The binder covers a surface with two textures: a helical stretch rich in charged side chains and, beside it, a less polar patch of strand and loop. That surface belongs to a MoaD/ThiS family protein from Halomarina, and the sequence here may be just one domain of it. The binder is a nanobody, with binding loops called CDR1, CDR2 and CDR3. All structures and binding outcomes below are computed, not measured.

Target: MSTRVGGMDAGATTTETTVGVGIELTGLSLVRAGVSRAQMALPEGATVVDAVDRLADKHGDPVRPALLSGSRLRQDTVALRRTREGWERVPGSEELAHGDRIRFQVSN

Starting nanobody: QVQLVESGGGLVQAGDSLRVSCAGSGFTFRLYAMGWFRQAPGKEREFVASINHNGSTNYADSVRGRFTISRDNAESMMYLQMNSLKPEDTAVYYCAADIFGYRGGTRPSDYEYWGQGTQVTVSS

In silico complex, binder last:
């Protein structure tokens, strides 16, 4: 679907196959990773873990061990997606949607 | 720390086949669109082929039907199989990565990282 939106604003057209997401790290996750916030584009179908890999590609080695164990979130780490009513916990395998805001933190 | 390293170039005769390879490191290869470009002496770098994260491909008209782009995400490799080579295919072939747009576009400015290139020479 990379060409679907090409007719709306040809001079400023963004990619059609991406989702834009906001990332926030708080508490011990922030301390471990050394990154507090990022805005990023991801390919459609990307998961929470893919967002971490993208973040690591930009910010370096501490990010993956700070948030992941292998291909999963660390056992002590939760990802929360912003909703109208607050934050909902989502697994590392959760697919992201355009406009999602994801917070990573160490669970209580 | 992103590195793209091409290999497999060489001298061949018209009508021959050749496969060039690109090894990617320092980034999460599977997430991004990748491309091949080429530059002949005295000419601008031109698009050859691209492949998106999902395996979708695009080709310049001059190579469609003769060249095949592919990727191996497990090994962080991209390939260009070049069949029925012609003297006009003579160029330095460059591997490129599109880490922002994910589109696999046809312009060099769509790609942020580049290899140093591998020479392909096709004699008549």
């Amino acid at each position: 679907m990379s060409t679907r939106v090409g007719g709306m604003d040809a001079g400023a057209t963004t990619t059609e196959t991406t989702v834009g997401v906001g990332i926030e790290l708080t508490g011990l996750s922030l301390v471990r990773a050394g990154v507090s916030r990022a805005q990023m584009a991801l390919p459609e179908g990307a998961t929470v873990v893919d967002a971490v890999d993208r973040l690591a590609d930009k910010h370096g080695d501490p990010v993956r061990p700070a948030l992941l164990s292998g291909s999963r979130l660390r056992q002590d780490t939760v990802a929360l997606r912003r909703t109208r009513e607050g934050w909902e916990r989502v697994p590392g395998s959760e697919e992201l949607a355009h406009g999602d805001r994801i917070r990573f933190q160490v669970s209580n | 720390q992103v590195q793209l390293v091409e290999s497999g170039g060489g001298l061949v005769q018209a009508g021959d086949s050749l496969r060039v390879s690109c090894a990617g490191s320092g980034f999460t290869f599977r997430l991004y669109a990748m491309g091949w470009f080429r530059q002949a002496p005295g000419k601008e770098r031109e698009f050859v082929a691209s492949i998106n994260h999902n395996g979708s491909t695009n080709y310049a008209d001059s190579v469609r039907g003769r060249f095949t782009i592919s990727r191996d995400n497990a090994e962080s490799m991209m390939y260009l199989q070049m069949n029925s080579l012609k003297p006009e295919d003579t160029a330095v072939y460059y591997c490129a990565a599109d880490i922002f747009g994910y589109r696999g576009g046809t312009r060099p400015s769509d790609y942020e990282y580049w290899g140093q290139g591998t020479q392909v020479t096709v004699s008549s």

Numbering runs sequentially along each chain, without an antibody scheme. At the start, the binder's Thr28, Arg30, Leu31 and Tyr32 in CDR1 face the target's helical residues Asp50, Asp53, Arg54, Asp57 and Arg64. The binder's Tyr102 in CDR3 lies on the neighboring patch of target Thr18, Ala41, Leu42 and Pro43. Every swap is in the binder, and each trial builds on the best design so far, the current lead.

## Trial 1: Two aromatics in CDR3

Would Phe100Trp/Tyr102Thr be preferred over the starting design?

Prediction: No, the starting design is expected to bind better.

The binder's Phe100 only grazes target Arg54, while Tyr102 covers the patch and hydrogen-bonds to Arg54 and the Ala41 backbone. The variant has no reliable pose. Threonine probably covers less surface and tryptophan needs more room, but their effects cannot be separated.

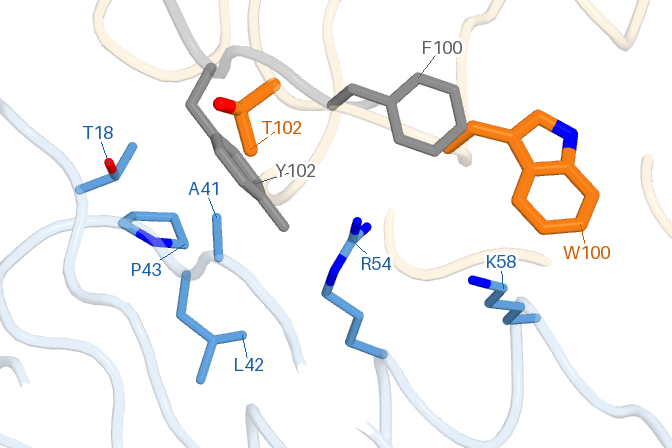
Phe100Trp/Tyr102Thr near target Thr18, Ala41, Leu42, Pro43 and Arg54, with old side chains gray, new ones orange and target residues blue. Throughout, dashed lines are the polar contacts of just the one model drawn; the text goes by what most predictions agree on, which may be fewer bonds.

## Trial 2: Charges in two loops

Is Phe27Lys/Arg103Asp something I'd regret ordering?

Prediction: Probably; modelled binding gets much worse.

The binder's Phe27 brushes target Asp57, and Arg103 brushes target Thr13 and Thr15. Such light contacts don't explain why the variant finds no dependable placement. Position 27 often helps support CDR1, so lysine might disturb the loop itself.

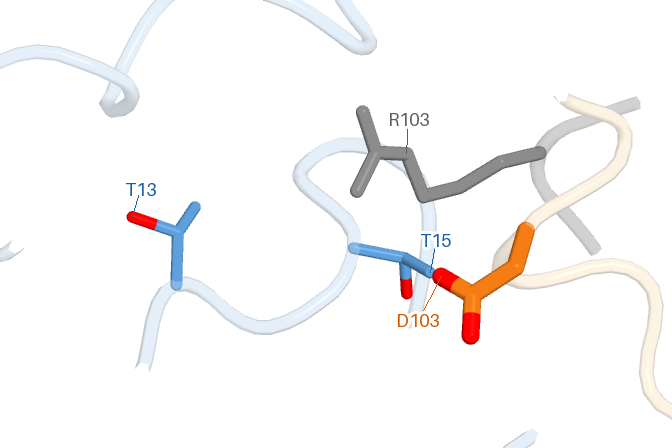
Arg103Asp, overlaid on the earlier pose, beside target Thr13 and Thr15.

## Trial 3: A pair of hydroxyls

What does Thr28Ile/Tyr102Phe do to affinity?

Prediction: It lowers the computed affinity sharply.

The binder's Thr28 rests on target Asp53 and hydrogen-bonds to Asp57 and Arg64. Both swaps remove a hydroxyl from a residue that makes hydrogen bonds, which plausibly explains why no convincing complex emerges.

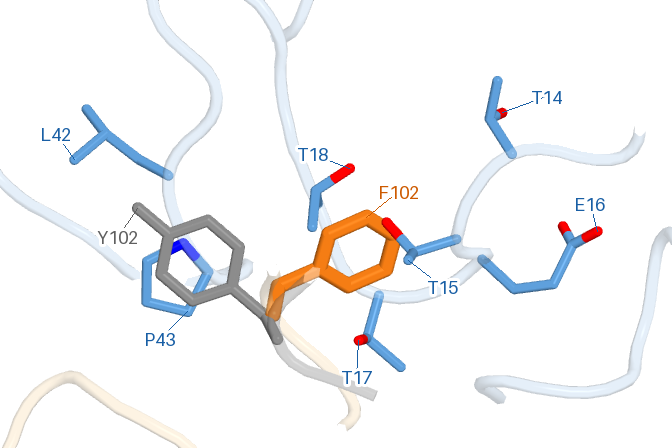
Tyr102Phe, overlaid on the earlier pose, near target Thr17, Thr18, Leu42 and Pro43.

## Trial 4: Positions 27 and 102

Would Phe27Lys/Tyr102Phe make a stronger or weaker binder?

Prediction: Much weaker, by the model's estimate.

Phenylalanine keeps the ring that covers the target's patch but lacks the hydroxyl, and lysine replaces a ring next to target Asp57. The pose is again uncertain. Both swaps have appeared in losing pairs, but neither has been tested alone.

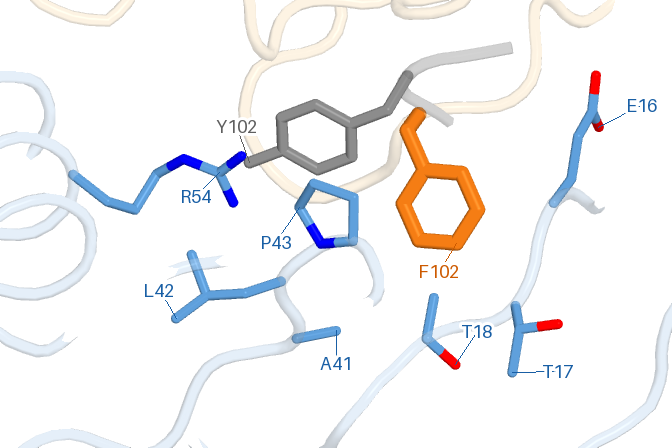
Tyr102Phe with target Thr18, Ala41, Leu42, Pro43 and Arg54.

## Trial 5: Positions 26 and 100

Would Gly26His/Phe100Leu be preferred over the current lead?

Prediction: Yes, it is expected to bind better, and both swaps carry forward.

Binder position 26 has no lasting target contact before or after, and Leu100 skims target Arg54 just as phenylalanine did. The pose shifts, but these contacts don't account for the gain.

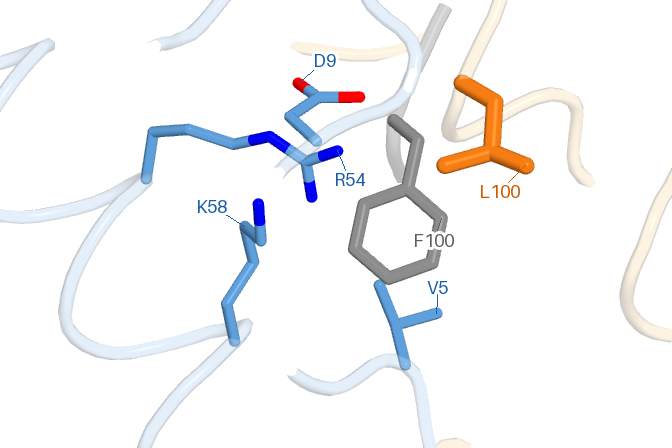
Phe100Leu with target Arg54 and Lys58.

## Trial 6: Redistributing bulk in CDR3

Would I regret ordering Ile99Phe/Tyr102Thr?

Prediction: Probably; computed binding falls a long way.

The binder's Ile99 hydrogen-bonds to target Arg54 through its backbone, so a ring there has no obvious contact to improve. Threonine, meanwhile, takes Tyr102's ring off the patch. Either change might be why the variant cannot be placed reliably.

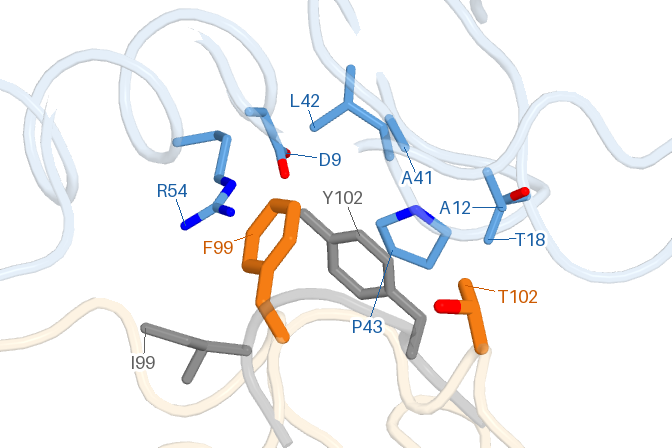
Ile99Phe/Tyr102Thr, overlaid on the earlier pose, near target Thr18, Ala41, Leu42, Pro43 and Arg54.

## Trial 7: Positions 27 and 99

What happens to affinity with Phe27Leu/Ile99Asp?

Prediction: The modelled affinity drops.

The binder's Leu27 still grazes target Asp57, and Asp99 keeps the backbone bond to target Arg54 without forming a salt bridge. As the pose moves, binder Leu31 gains contact with target Pro43 and a backbone bond to Arg54, while binder His53 loses a hydrogen bond to the target's Glu44 backbone. This mixed exchange offers no clear cause.

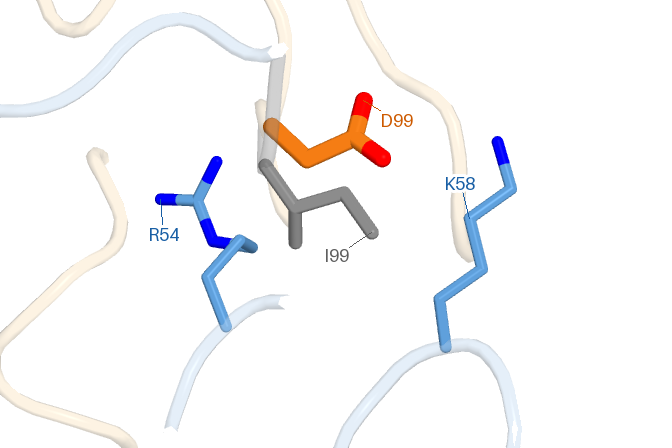
Ile99Asp near target Arg54 and Lys58, with the old binder overlaid on the new pose.

## Trial 8: An acid and a glycine

Would you call Ile99Asp/Tyr102Gly a stronger or weaker binder?

Prediction: Stronger in the model, so both swaps join the current lead.

Glycine gives up all of Tyr102's contacts, and the binder settles differently. Its Asp99 keeps the backbone bond to target Arg54 and now lies against target Lys58, forming a salt bridge. Binder Phe27 presses on target Asp57, while Leu31 and His53 make the same exchanges as in trial 7.

In this design, the binder's Leu100 occupies the patch that Tyr102 used to cover. A reasonable inference is that glycine's flexibility and lack of a side chain let CDR3 rearrange. Since Ile99Asp has also appeared in a losing pair, its value may depend on its partner.

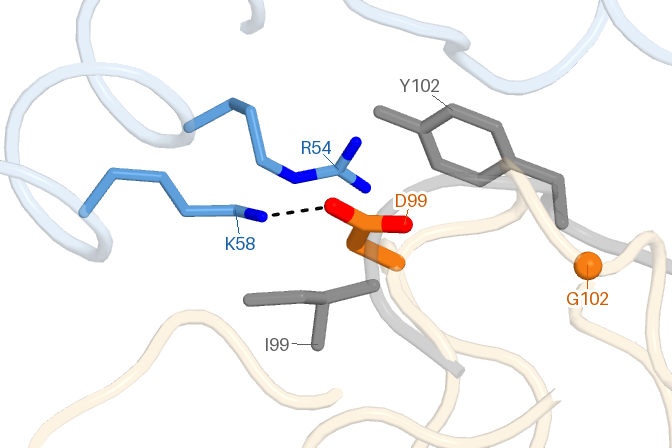
Ile99Asp/Tyr102Gly with target Arg54 and Lys58, the old binder overlaid on the new pose.

## Trial 9: Charges in CDR1 and CDR2

Would Leu31Glu/Tyr59Lys be favored over the current lead?

Prediction: No, the current lead is expected to bind far better.

The binder's Leu31 nestles against target Pro43, Asp50 and Arg54, whereas Tyr59 makes no regular contact. No trustworthy pose results. Glutamate could pair with Arg54 in principle, but it likely suits this snug site poorly, with acidic Asp50 next door.

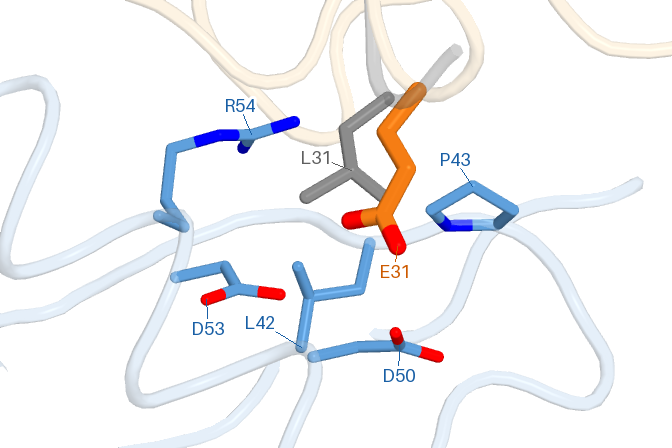
Leu31Glu, overlaid on the earlier pose, among target Pro43, Asp50, Asp53 and Arg54.

## Trial 10: A ring and a shorter acid

Is Leu31Phe/Glu112Asp an order I'd regret?

Prediction: Probably; predicted binding is far worse.

Phenylalanine may crowd Leu31's site between target Pro43 and Arg54. In CDR3, the binder's Glu112 forms a salt bridge with target Lys58, which the shorter aspartate might not reach. With no settled pose, both explanations remain open.

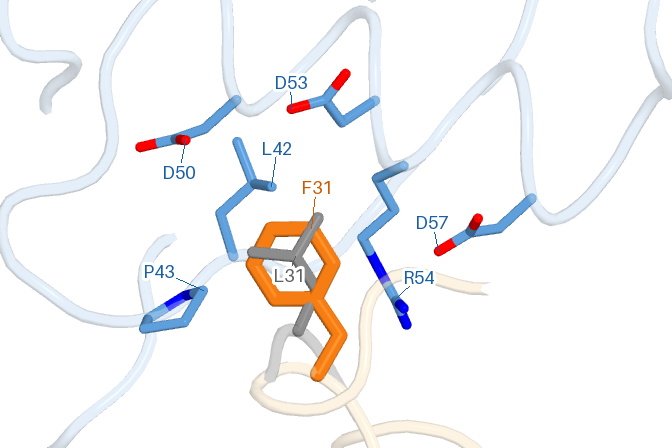
Leu31Phe among target Pro43, Asp50, Arg54 and Asp57.

## Trial 11: Tyrosines to tryptophans

What does Tyr32Trp/Tyr113Trp do to affinity?

Prediction: It cuts the predicted affinity heavily.

The binder's Tyr32 lies against target Arg54 and Asp57 and hydrogen-bonds to Asp57; Tyr113 only brushes target Lys58. The modelled complex becomes unreliable. Tryptophan is larger and lacks the hydroxyl, making position 32 the likelier source of trouble.

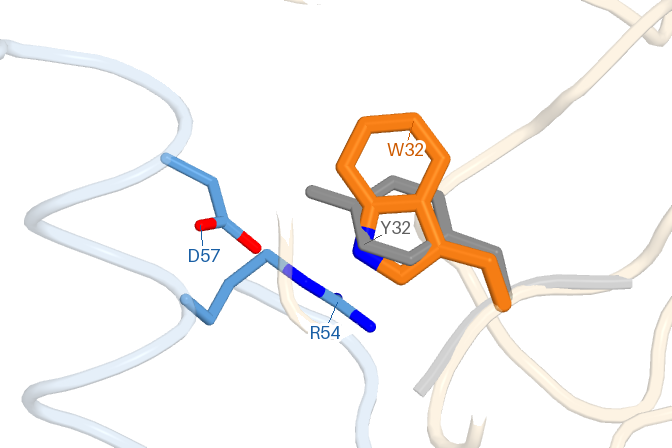
Tyr32Trp, overlaid on the earlier pose, beside target Arg54 and Asp57.

## Trial 12: Positions 32 and 54

Is Tyr32Met/Asn54Phe a stronger or weaker binder?

Prediction: It is expected to be much weaker.

Methionine offers target Arg54 and Asp57 neither a ring nor a hydroxyl. In CDR2, phenylalanine adds bulk where the binder's Asn54 just reaches target Thr17. The variant has no clear pose, consistent with a need for Tyr32, though the partner swap could contribute.

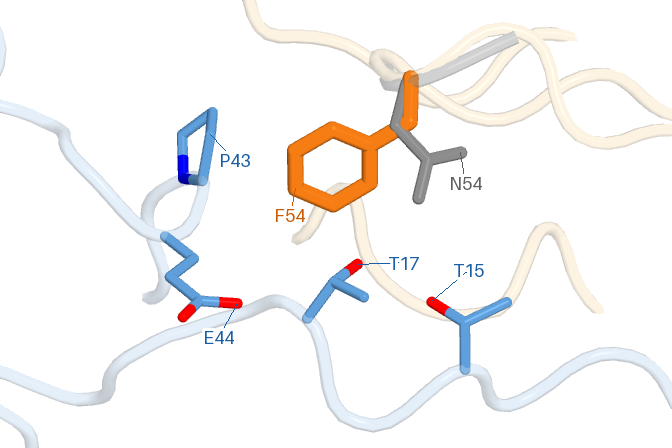
Asn54Phe, overlaid on the earlier pose, near target Thr15, Thr17, Pro43 and Glu44.

## Trial 13: A methyl added, a methyl moved

Would Ser56Thr/Leu100Ile be preferred over the current lead?

Prediction: No, the current lead binds far better in the model.

The binder's Thr56 picks up a faint contact with target Thr15, but Ile100 loses leucine's whole hold on the patch. In the shifted pose, binder Arg30 loses its salt bridge to target Asp53, and binder His53 loses its packing and backbone-directed hydrogen bond at target Thr17. Isoleucine branches closer to the backbone, so shape seems to matter as well as hydrophobicity.

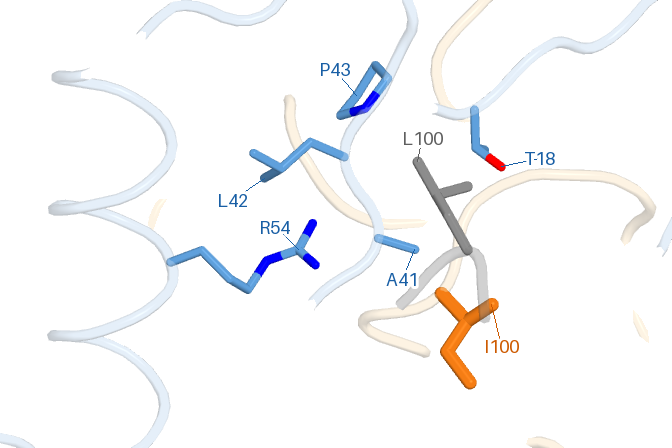
Leu100Ile with target Thr18, Ala41, Leu42 and Pro43.

## Trial 14: Positions 58 and 100

Would I regret ordering Asn58Gln/Leu100Glu?

Prediction: Probably; modelled binding suffers badly.

Binder position 58 stays out of steady contact. Glu100 retains only a light touch on target Ala41, and as the pose moves, binder Asp99 stops packing against target Lys58. The largely nonpolar patch probably offers little to compensate for burying a charge.

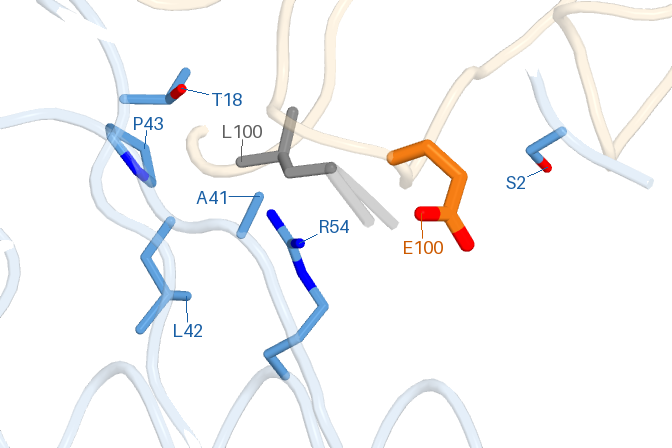
Leu100Glu with target Thr18, Ala41, Leu42, Pro43 and Arg54.

## Trial 15: Smaller side chains in two loops

How does Phe27Ile/Asn58Ser change affinity?

Prediction: It raises the computed affinity, and both swaps are kept.

The binder's Ile27 touches target Asp57 more lightly than phenylalanine did, and in the adjusted pose framework residue Val2 comes to rest on Asp57. Binder Ser58, like the asparagine, makes no steady contact. Binder Asp99 loses its packing and salt bridge with target Lys58, so that pairing appears dispensable. The contacts leave the gain largely unexplained.

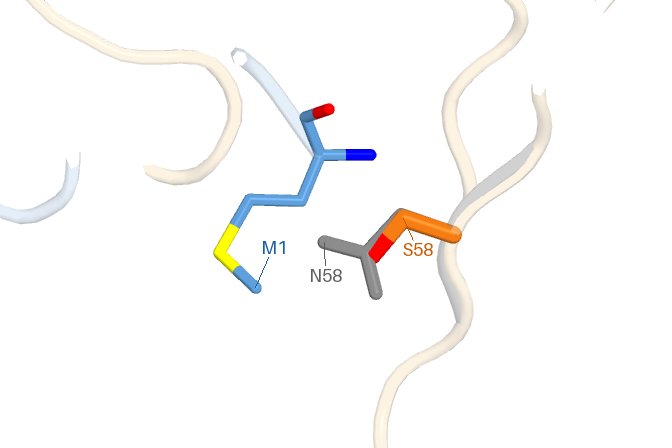
Asn58Ser with target Met1, the old binder overlaid on the new pose.

## Trial 16: Positions 31 and 107

Would Leu31Phe/Arg107Gly give a stronger or weaker binder?

Prediction: Far weaker, as modelled.

The binder's Arg107 in CDR3 has no persistent target contact, while Leu31 sits against target Pro43, Asp50 and Arg54. As in trial 10, no credible pose appears. The repeat suggests that a ring fits poorly at 31, although glycine could also loosen CDR3.

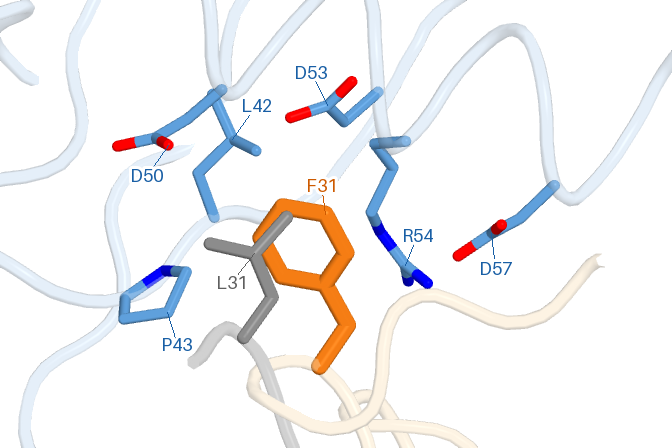
Leu31Phe near target Leu42, Pro43, Asp50 and Arg54.

## Trial 17: Positions 31 and 101

Would Leu31Val/Gly101His be chosen over the current lead?

Prediction: No, the current lead is predicted to bind much better.

The binder's Val31 still meets target Pro43 and Asp50 and keeps the backbone bond to Arg54, but no longer packs against that arginine. Binder His101 grazes target Ala41 as glycine did, and the pose shifts. Valine may be too short, or histidine may constrain CDR3.

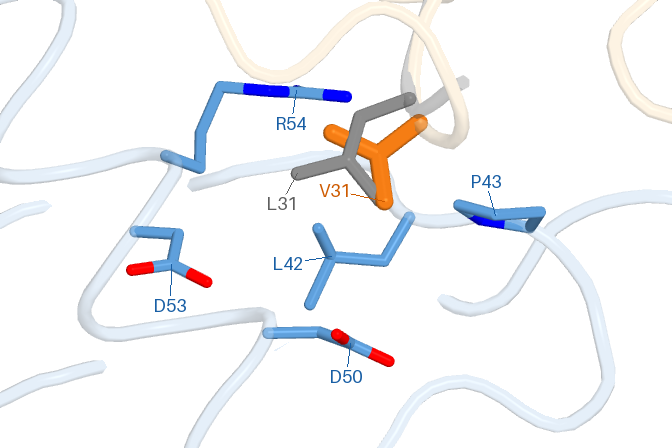
Leu31Val among target Pro43, Asp50 and Arg54.

## What this target wants

The best design comes from trial 15 and carries Gly26His/Phe27Ile/Asn58Ser/Ile99Asp/Phe100Leu/Tyr102Gly. It is predicted to bind far better than the start, with a confidently modelled interface.

Final nanobody: QVQLVESGGGLVQAGDSLRVSCAGSHITFRLYAMGWFRQAPGKEREFVASINHNGSTSYADSVRGRFTISRDNAESMMYLQMNSLKPEDTAVYYCAADDLGGRGGTRPSDYEYWGQGTQVTVSS

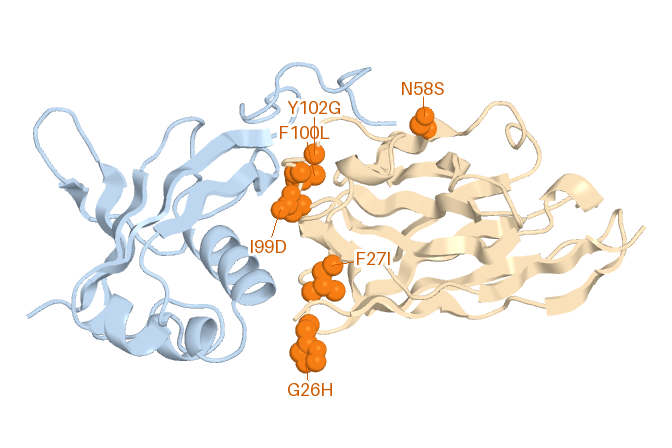
The final complex, with the target pale blue, the binder pale orange and side chains that differ from the start as orange spheres.

Along the target's charged helical face, the predictions favor keeping CDR1's contact residues. The binder's Thr28 supplies a small polar side chain for target Asp57 and Arg64, Arg30 a positive charge for Asp50 and Asp53, and Tyr32 a ring and hydroxyl for Arg54 and Asp57. Leu31 provides a medium-sized hydrophobic fit among target Pro43, Asp50 and Arg54. The backbones of binder residues 31 and 99 also hydrogen-bond to Arg54, and binder Val2 rests on Asp57.

On the patch of target Thr18, Ala41, Leu42 and Pro43, the predictions favor leucine at binder position 100, accompanied by Gly102, whose backbone now bonds to target Thr14. The binder's His53 adds a polar ring that hydrogen-bonds to target Thr17 and packs on Pro43.

Because swaps come in pairs, the cautions are inferences. The predictions disfavor charged, aromatic or shorter replacements for Leu31, giving up Tyr32, lysine at 27, and isoleucine or glutamate at 100. They also disfavor threonine or phenylalanine in place of Tyr102, whose contacts are successfully traded away only in the design where leucine takes over the patch.